User: The target is bacterial flavoredoxin: MANQNKVLWKPGTILAPVPVVMVTCSDLNGHDNIITVAWVGTVNSEPPMLSISIRRERYSFDLISNSKKFVVNIPDKTLVKATDICGVISGKNEDKFHLTGLSKGKSSSGGVPIILECPINIECDVHSEIDLGSHVMFIGKITGVQISEKYIDESNKFNIQKAQLLGFAHGSYYQLGKEVGSFGFSVKKR

The starting minibinder is: GPKTFEDFPDEYRDFLDLLYRKLGAKRFFEVYYAPGNSRRFLDAFLEYVDRNFSDPAEVAAALADPAALDEMIDFVLEKVGISR

Modelled complex:
Amino acid sequence: MANQNKVLWKPGTILAPVPVVMVTCSDLNGHDNIITVAWVGTVNSEPPMLSISIRRERYSFDLISNSKKFVVNIPDKTLVKATDICGVISGKNEDKFHLTGLSKGKSSSGGVPIILECPINIECDVHSEIDLGSHVMFIGKITGVQISEKYIDESNKFNIQKAQLLGFAHGSYYQLGKEVGSFGFSVKKR
Amino acid sequence: GPKTFEDFPDEYRDFLDLLYRKLGAKRFFEVYYAPGNSRRFLDAFLEYVDRNFSDPAEVAAALADPAALDEMIDFVLEKVGISR
Repeated sequence: MANQNKVLWKPGTILAPVPVVMVTCSDLNGHDNIITVAWVGTVNSEPPMLSISIRRERYSFDLISNSKKFVVNIPDKTLVKATDICGVISGKNEDKFHLTGLSKGKSSSGGVPIILECPINIECDVHSEIDLGSHVMFIGKITGVQISEKYIDESNKFNIQKAQLLGFAHGSYYQLGKEVGSFGFSVKKR
Repeated sequence: GPKTFEDFPDEYRDFLDLLYRKLGAKRFFEVYYAPGNSRRFLDAFLEYVDRNFSDPAEVAAALADPAALDEMIDFVLEKVGISR
């Protein structure tokens, strides 16, 4: 090979930055949990769908698989500690809402709570489960979206800059920095 | 190449949950969330794993063995400058 100033690494899960979200789930009998997920993405527009990837060993796996429902709650920078706690501590023997001080809200369909402090709550029904080996990917059909009023501007548009959303990269949390361009800016004008 | 968080994300999560159970909630939050310590814990864990293990299965086996877990905890706590 020509010298490309590259080092060859083994295949691995190096993709970064990625989103980091708190997923709420429930047995629909009063037992609710939160699990932090970084392996999350939009996967379809019509109908709108996202994915989350979770190991079968996680307490939340059965809650989601059995209820067929979950909520993706998008945190801001004020929630980095709560986000980390929900990723570290198992919900098997802990009430994560009590442990973090996070507040439950009602999803529009009921049953699975939303996290009130999060700027955005994306309510999902499980469309399918895809066994990938170490993880199962849940495909969620988006059935409702709740957005904090304080991030809606005068044009009824979500203010992404004000929300200061979190990213995750190689074991570290980051907040979104300054906007460096808008989609299409390179082909506009001039 | 050197080991990173992305080589052992689930094992590190499990290690921290086990440490939480060993220390109790109050002590864990005092030491883990003190300024800069979450990074020091990660770096210490990766250093220990780099010295002692080849793959995630070996790390998972150590986490399941009480004596091996205590050695991992003691190493990490010493690196961070914390007593139990």

Expert: All structures and binding outcomes here are predictions, with no experimental measurements behind them.

User: Binder Pro9, in helix 1, has no stable contact with the target. Keep or toss p.Pro9Gln, binding-wise?

Expert: Keep; predicted binding improves, making this the best design so far. Gln9 rests against target Trp39, while binder Glu6 gains a hydrogen bond to target His170 and binder Asp7 a salt bridge to target Lys10. Glutamine reaches farther than proline and suits a helix better, which may help seat this stretch.

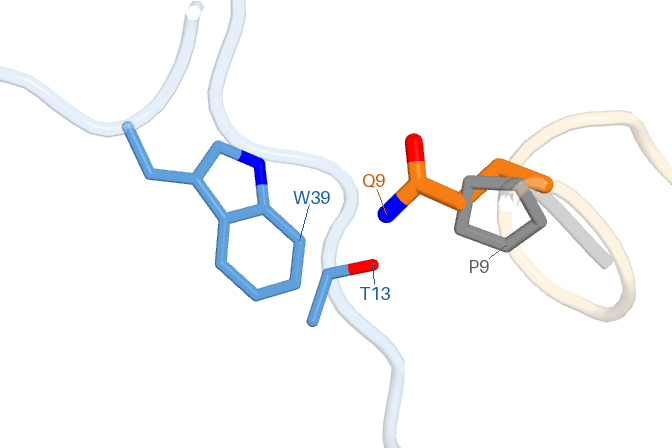
The p.Pro9Gln substitution, with the old side chain gray, the new one orange and target Thr13 and Trp39 blue. Here and below, any dashes link polar atoms that lie close in one sampled model; the text counts only contacts that most of the models share.

User: In binder helix 1, Asp14 forms a salt bridge with target Arg58 and Leu16 lies against target Val88. In helix 2, Tyr32 grazes target Asp84. What do p.Asp14Asn, p.Leu16Met and p.Tyr32Phe together do to binding?

Expert: They weaken predicted binding and are dropped. Asn14 loses the salt bridge, while Met16 and Phe32 keep similar contacts. Binder Asp10 also loses its bridge to target Arg58, and binder Arg13 and Tyr33 lose hydrogen bonds to the target backbone. The combined losses may be responsible, but no single substitution can be blamed.

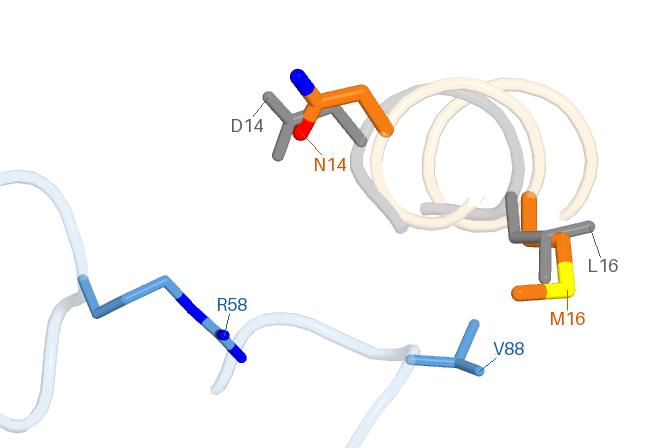
The p.Leu16Met and p.Asp14Asn substitutions with target Arg58 and Val88.

User: Binder Arg13, in helix 1, lies against target Gly87 and the like-charged Arg58, and hydrogen-bonds to the Gly87 backbone. I'm deciding whether to order p.Arg13Ile. Does it bind better or worse than the best design so far?

Expert: Worse; modelled binding drops, so Arg13 stays. Ile13 only brushes target Arg58, Gly87 and Val88. Salt bridges to target Lys10 and Arg58 disappear, though binder Asp14 gains one with target Arg55. The short, branched isoleucine probably cannot cover the surface that arginine reaches.

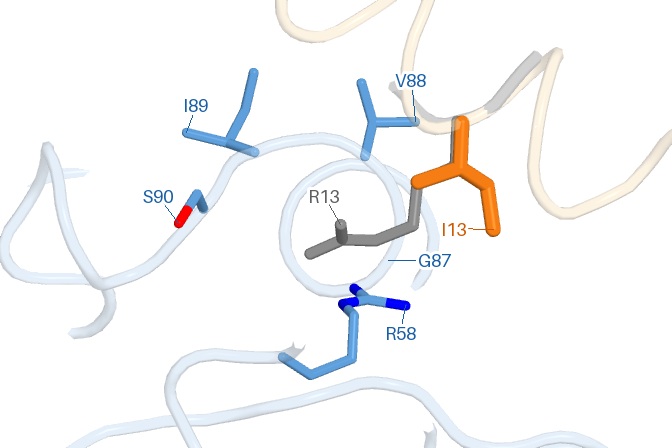
The p.Arg13Ile substitution with target Arg58 and Gly87 through Ser90.

User: In binder helix 1, Glu11 has no lasting contact, Asp14 pairs with target Arg58, and Tyr20 touches target Ile89 and Glu94, hydrogen-bonding to the latter. Tighter or looser after p.Glu11Gln, p.Asp14Lys and p.Tyr20Phe?

Expert: Tighter, as predicted, and all three carry forward. Gln11 stays free, Lys14 skims target Glu57, and Phe20 gives up the hydrogen bond but touches target Leu99 as well as Ile89 and Glu94. The salt bridges to target Arg58 and the hydrogen bond to target Gly87 are lost. Better hydrophobic packing may outweigh those losses, although the phenylalanine's share is not isolated.

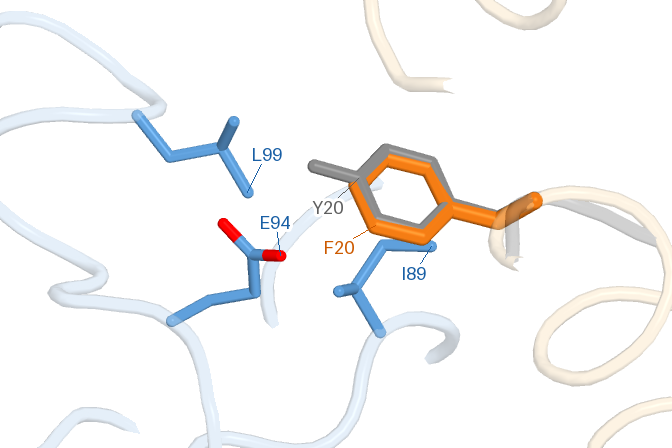
The p.Tyr20Phe substitution with target Ile89, Glu94 and Leu99.

User: Binder Leu77, in helix 5, sits away from the target. Keep or toss p.Leu77Met?

Expert: Either. Predicted binding is essentially unaffected, and Leu77 stays. Met77 makes no stable contact either, which probably explains the result.

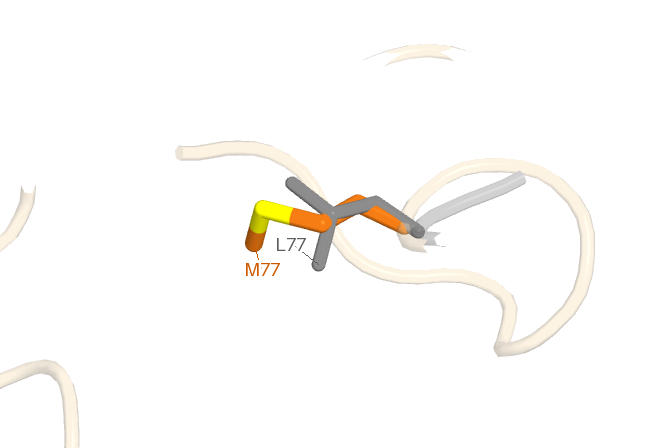
The p.Leu77Met substitution, with no target residue near enough to draw.

User: Binder Pro2, in a loop, rests on target Trp9. Binder Arg13 contacts target Arg58, Gly87 and Val88, and binder Phe20 contacts target Ile89, Glu94 and Leu99. What do p.Pro2Glu, p.Arg13Leu and p.Phe20Leu do to binding?

Expert: They greatly weaken predicted binding and are discarded. The binder cannot be placed reliably on the target, so its new contacts are unknown. Changing three packing sites at once may remove too much support.

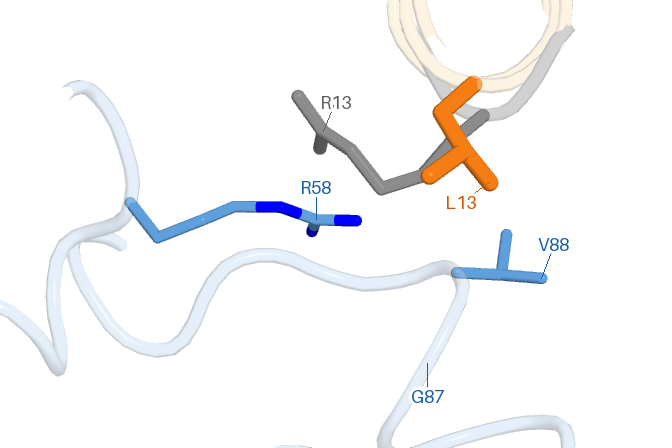
The p.Arg13Leu substitution with target Arg58, Gly87 and Val88.

User: Binder Glu6, in helix 1, touches target Ile14 and His170, hydrogen-bonding to the histidine's backbone and side chain. Binder Phe28, in helix 2, grazes target Ile89. If I order p.Glu6Asp with p.Phe28Tyr, should I expect better or worse binding?

Expert: Better; computed binding improves, and this becomes the best design so far. The shorter Asp6 keeps the packing and side-chain hydrogen bond with target His170 but loses the other contacts. Tyr28 settles against target Ile89, and binder Arg13 gains a hydrogen bond to the backbone of target Val88. A closer fit around that target loop may explain the gain, though neither substitution is tested alone.

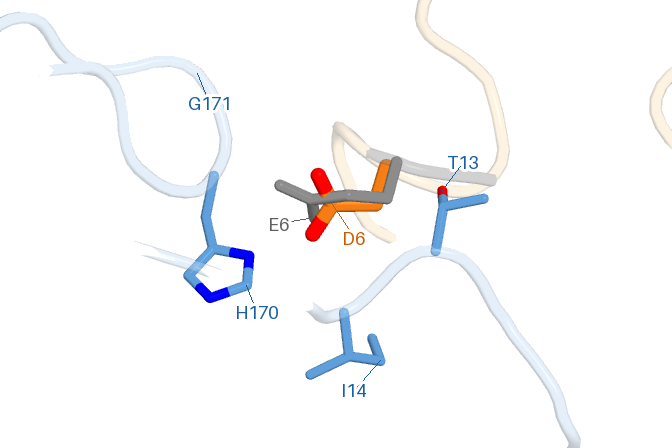
The p.Glu6Asp substitution with target Thr13, Ile14, His170 and Gly171.

User: Binder Leu77 still has no target partner in this design. Tighter or looser after p.Leu77Met now?

Expert: Neither, really; predicted binding is about the same, so leucine remains. Methionine again seems too distant to affect the interface.

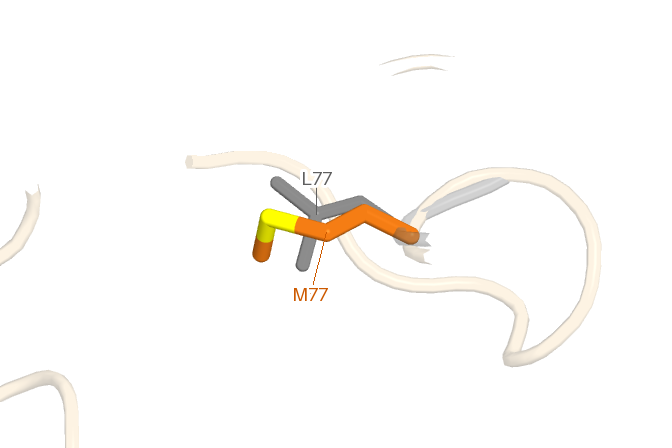
The p.Leu77Met substitution, with no target residue within drawing range.

User: Binder Phe5, in helix 1, lies against target Phe168, His170 and Gly171. Binder Arg13 holds target Arg58, Gly87 and Val88 and now forms a salt bridge with target Glu57. Binder Tyr33, in helix 2, contacts target Lys81, Asp84 and Ile85, hydrogen-bonding to Asp84. Keep or toss p.Phe5Tyr, p.Arg13Tyr and p.Tyr33His?

Expert: Toss; predicted binding worsens sharply. Tyr5 keeps the same partners, but Tyr13 retains only packing against target Val88. His33 still hydrogen-bonds to target Asp84 but no longer packs against it. The losses at binder positions 13 and 33 plausibly outweigh new contacts with target Thr13 and Ile14, though the three effects cannot be separated.

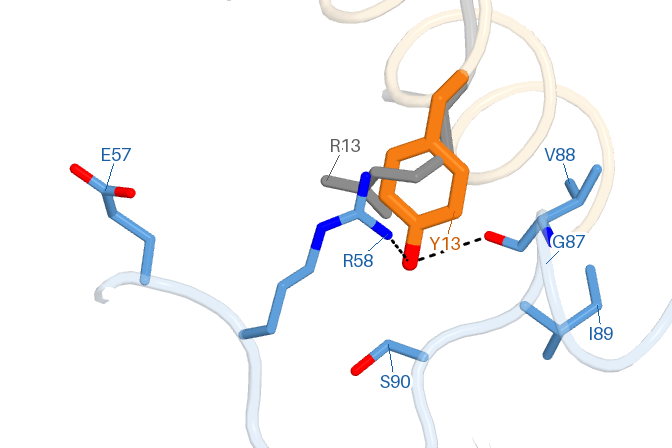
The p.Arg13Tyr substitution with target Glu57, Arg58 and Gly87 through Ser90.

User: Binder Phe5 covers the target's Phe168 patch, and nearby binder Asp7 just reaches target Lys10. Binder Phe29, in helix 2, sits against target Ile85 and Leu99. What do p.Phe5Asn, p.Asp7His and p.Phe29Ile do to binding?

Expert: They weaken modelled binding, so none is kept. Asn5 and His7 make no lasting contacts, Ile29 only skims target Lys81, Ile85 and Leu99, and binder Asp6 loses its hydrogen bond to target His170. Removing two aromatic rings probably leaves both patches poorly covered.

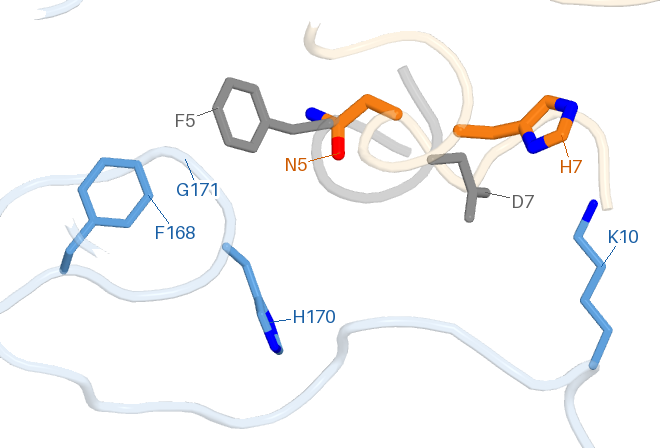
The p.Phe5Asn and p.Asp7His substitutions with target Lys10, Phe168, His170 and Gly171.

User: I'm considering ordering p.Phe5His alone, replacing the binder ring that meets target Phe168, His170 and Gly171. Is it better or worse than the best design so far?

Expert: Worse; predicted binding drops, and Phe5 stays. His5 retains only target Gly171. This single substitution suggests that the patch needs a larger, more hydrophobic ring than histidine offers.

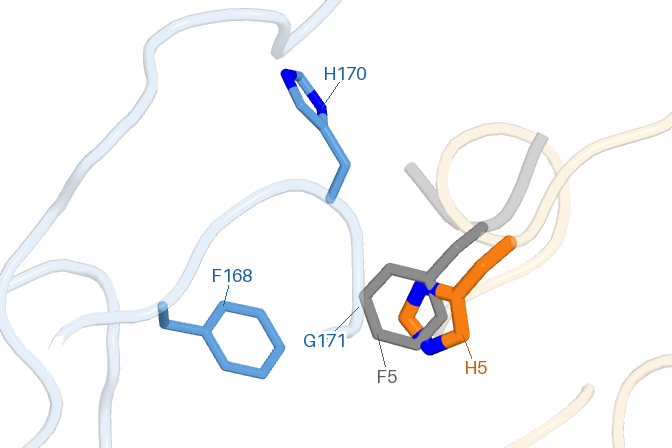
The p.Phe5His substitution with target Phe168, His170 and Gly171.

User: Binder Lys14 now forms a salt bridge with target Glu57. Tighter or looser after p.Lys14Asp?

Expert: Neither, really; computed binding holds, and Lys14 stays. Asp14 pairs with target Arg55 instead. The target offers both charges here, so one salt bridge apparently replaces the other.

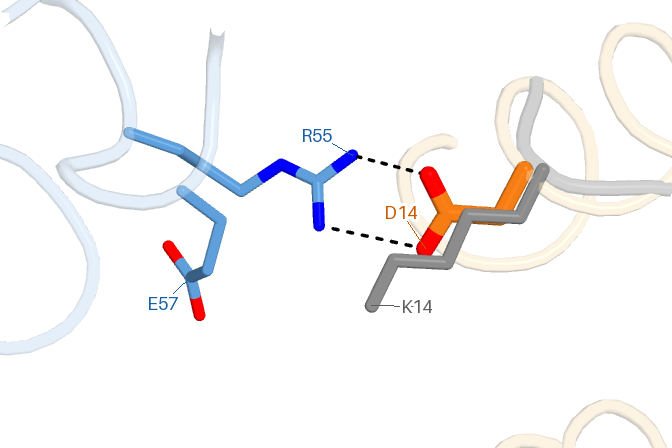
The p.Lys14Asp substitution with target Arg55 and Glu57.

User: Binder Gln9 now only brushes target Trp39. Binder Asp17, in helix 1, hydrogen-bonds to the backbone of target Ser90, and binder Phe29 contacts target Ile85 and Leu99. Keep or toss p.Gln9Ile, p.Asp17Ser and p.Phe29Met?

Expert: Toss; predicted binding is far worse. Ile9 grazes target Thr13, Ser17 loses the hydrogen bond and just reaches target Val88, and Met29 keeps only target Ile85. Binder Arg13 also stops packing against target Val88. The grip on that target loop and the neighbouring helices probably loosens, with no one substitution clearly responsible.

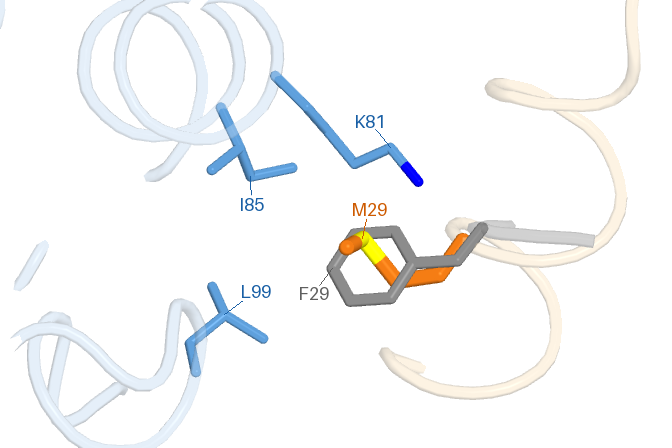
The p.Phe29Met substitution with target Lys81, Ile85 and Leu99.

User: Binder Phe75, in helix 5, makes no stable target contact. What does p.Phe75Tyr do to binding?

Expert: Nothing notable; predicted binding holds steady, and Phe75 remains. Tyr75 also lies outside the interface, so its hydroxyl presumably finds no target partner.

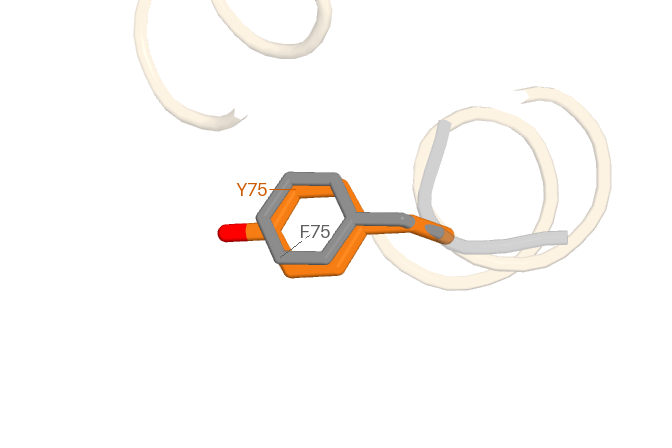
The p.Phe75Tyr substitution, with no target residue close enough to show.

User: Binder Pro35 sits in a loop without a lasting target contact. Would a p.Pro35Glu design bind better or worse if I order it?

Expert: Neither; expected binding is about the same, and Pro35 stays. Glu35 does not engage the target either, so its charge probably adds little.

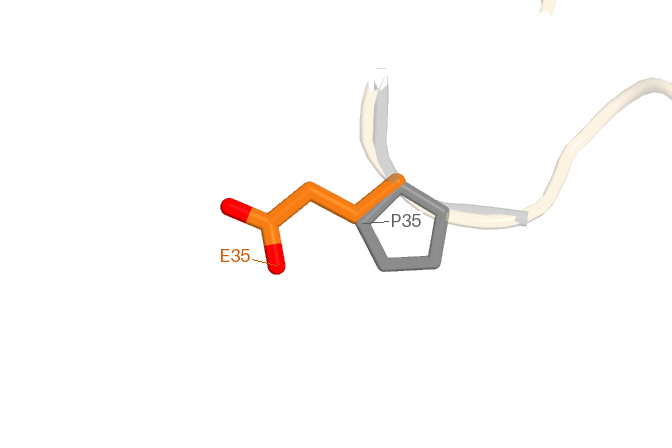
The p.Pro35Glu substitution, with no target residue near enough to appear.

User: Which design is best overall?

Expert: The one combining p.Glu6Asp, p.Pro9Gln, p.Glu11Gln, p.Asp14Lys, p.Tyr20Phe and p.Phe28Tyr. It is predicted to bind far better than the starting design, with a confidently modelled interface.

Its sequence is: GPKTFDDFQDQYRKFLDLLFRKLGAKRYFEVYYAPGNSRRFLDAFLEYVDRNFSDPAEVAAALADPAALDEMIDFVLEKVGISR

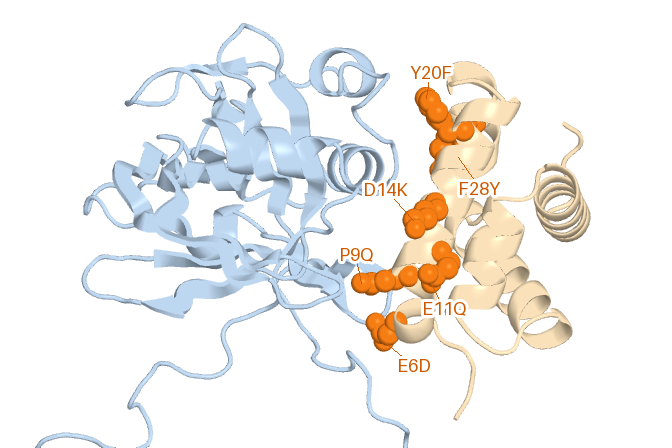
The whole final complex, with the target pale blue, the binder pale orange and the substituted side chains as orange spheres.

User: What does this target want from a binder?

Expert: The predictions favor aromatic packing at two sites. At one, binder Phe5 covers target Phe168, His170 and Gly171, with binder Asp6 hydrogen-bonding alongside. At the other, binder Phe20, Tyr28, Phe29 and Tyr33 cover the surface around target Ile85, Ile89 and Leu99. They also favor the long binder Arg13 reaching from target Glu57 to Val88, binder Asp17 bonding to the backbone of target Ser90, and glutamine over proline at binder position 9. Single substitutions support the choices at positions 5, 9 and 13; the others rest on contacts and grouped changes.

Binder position 14 accepts either lysine or aspartate, and the substitutions at 35, 75 and 77 make little difference. The predictions argue against smaller polar residues at 5 and against replacing Arg13 with a hydrophobic or aromatic side chain. More tentatively, they disfavor shortening Asp17 or giving up the large rings at 20, 29 and 33.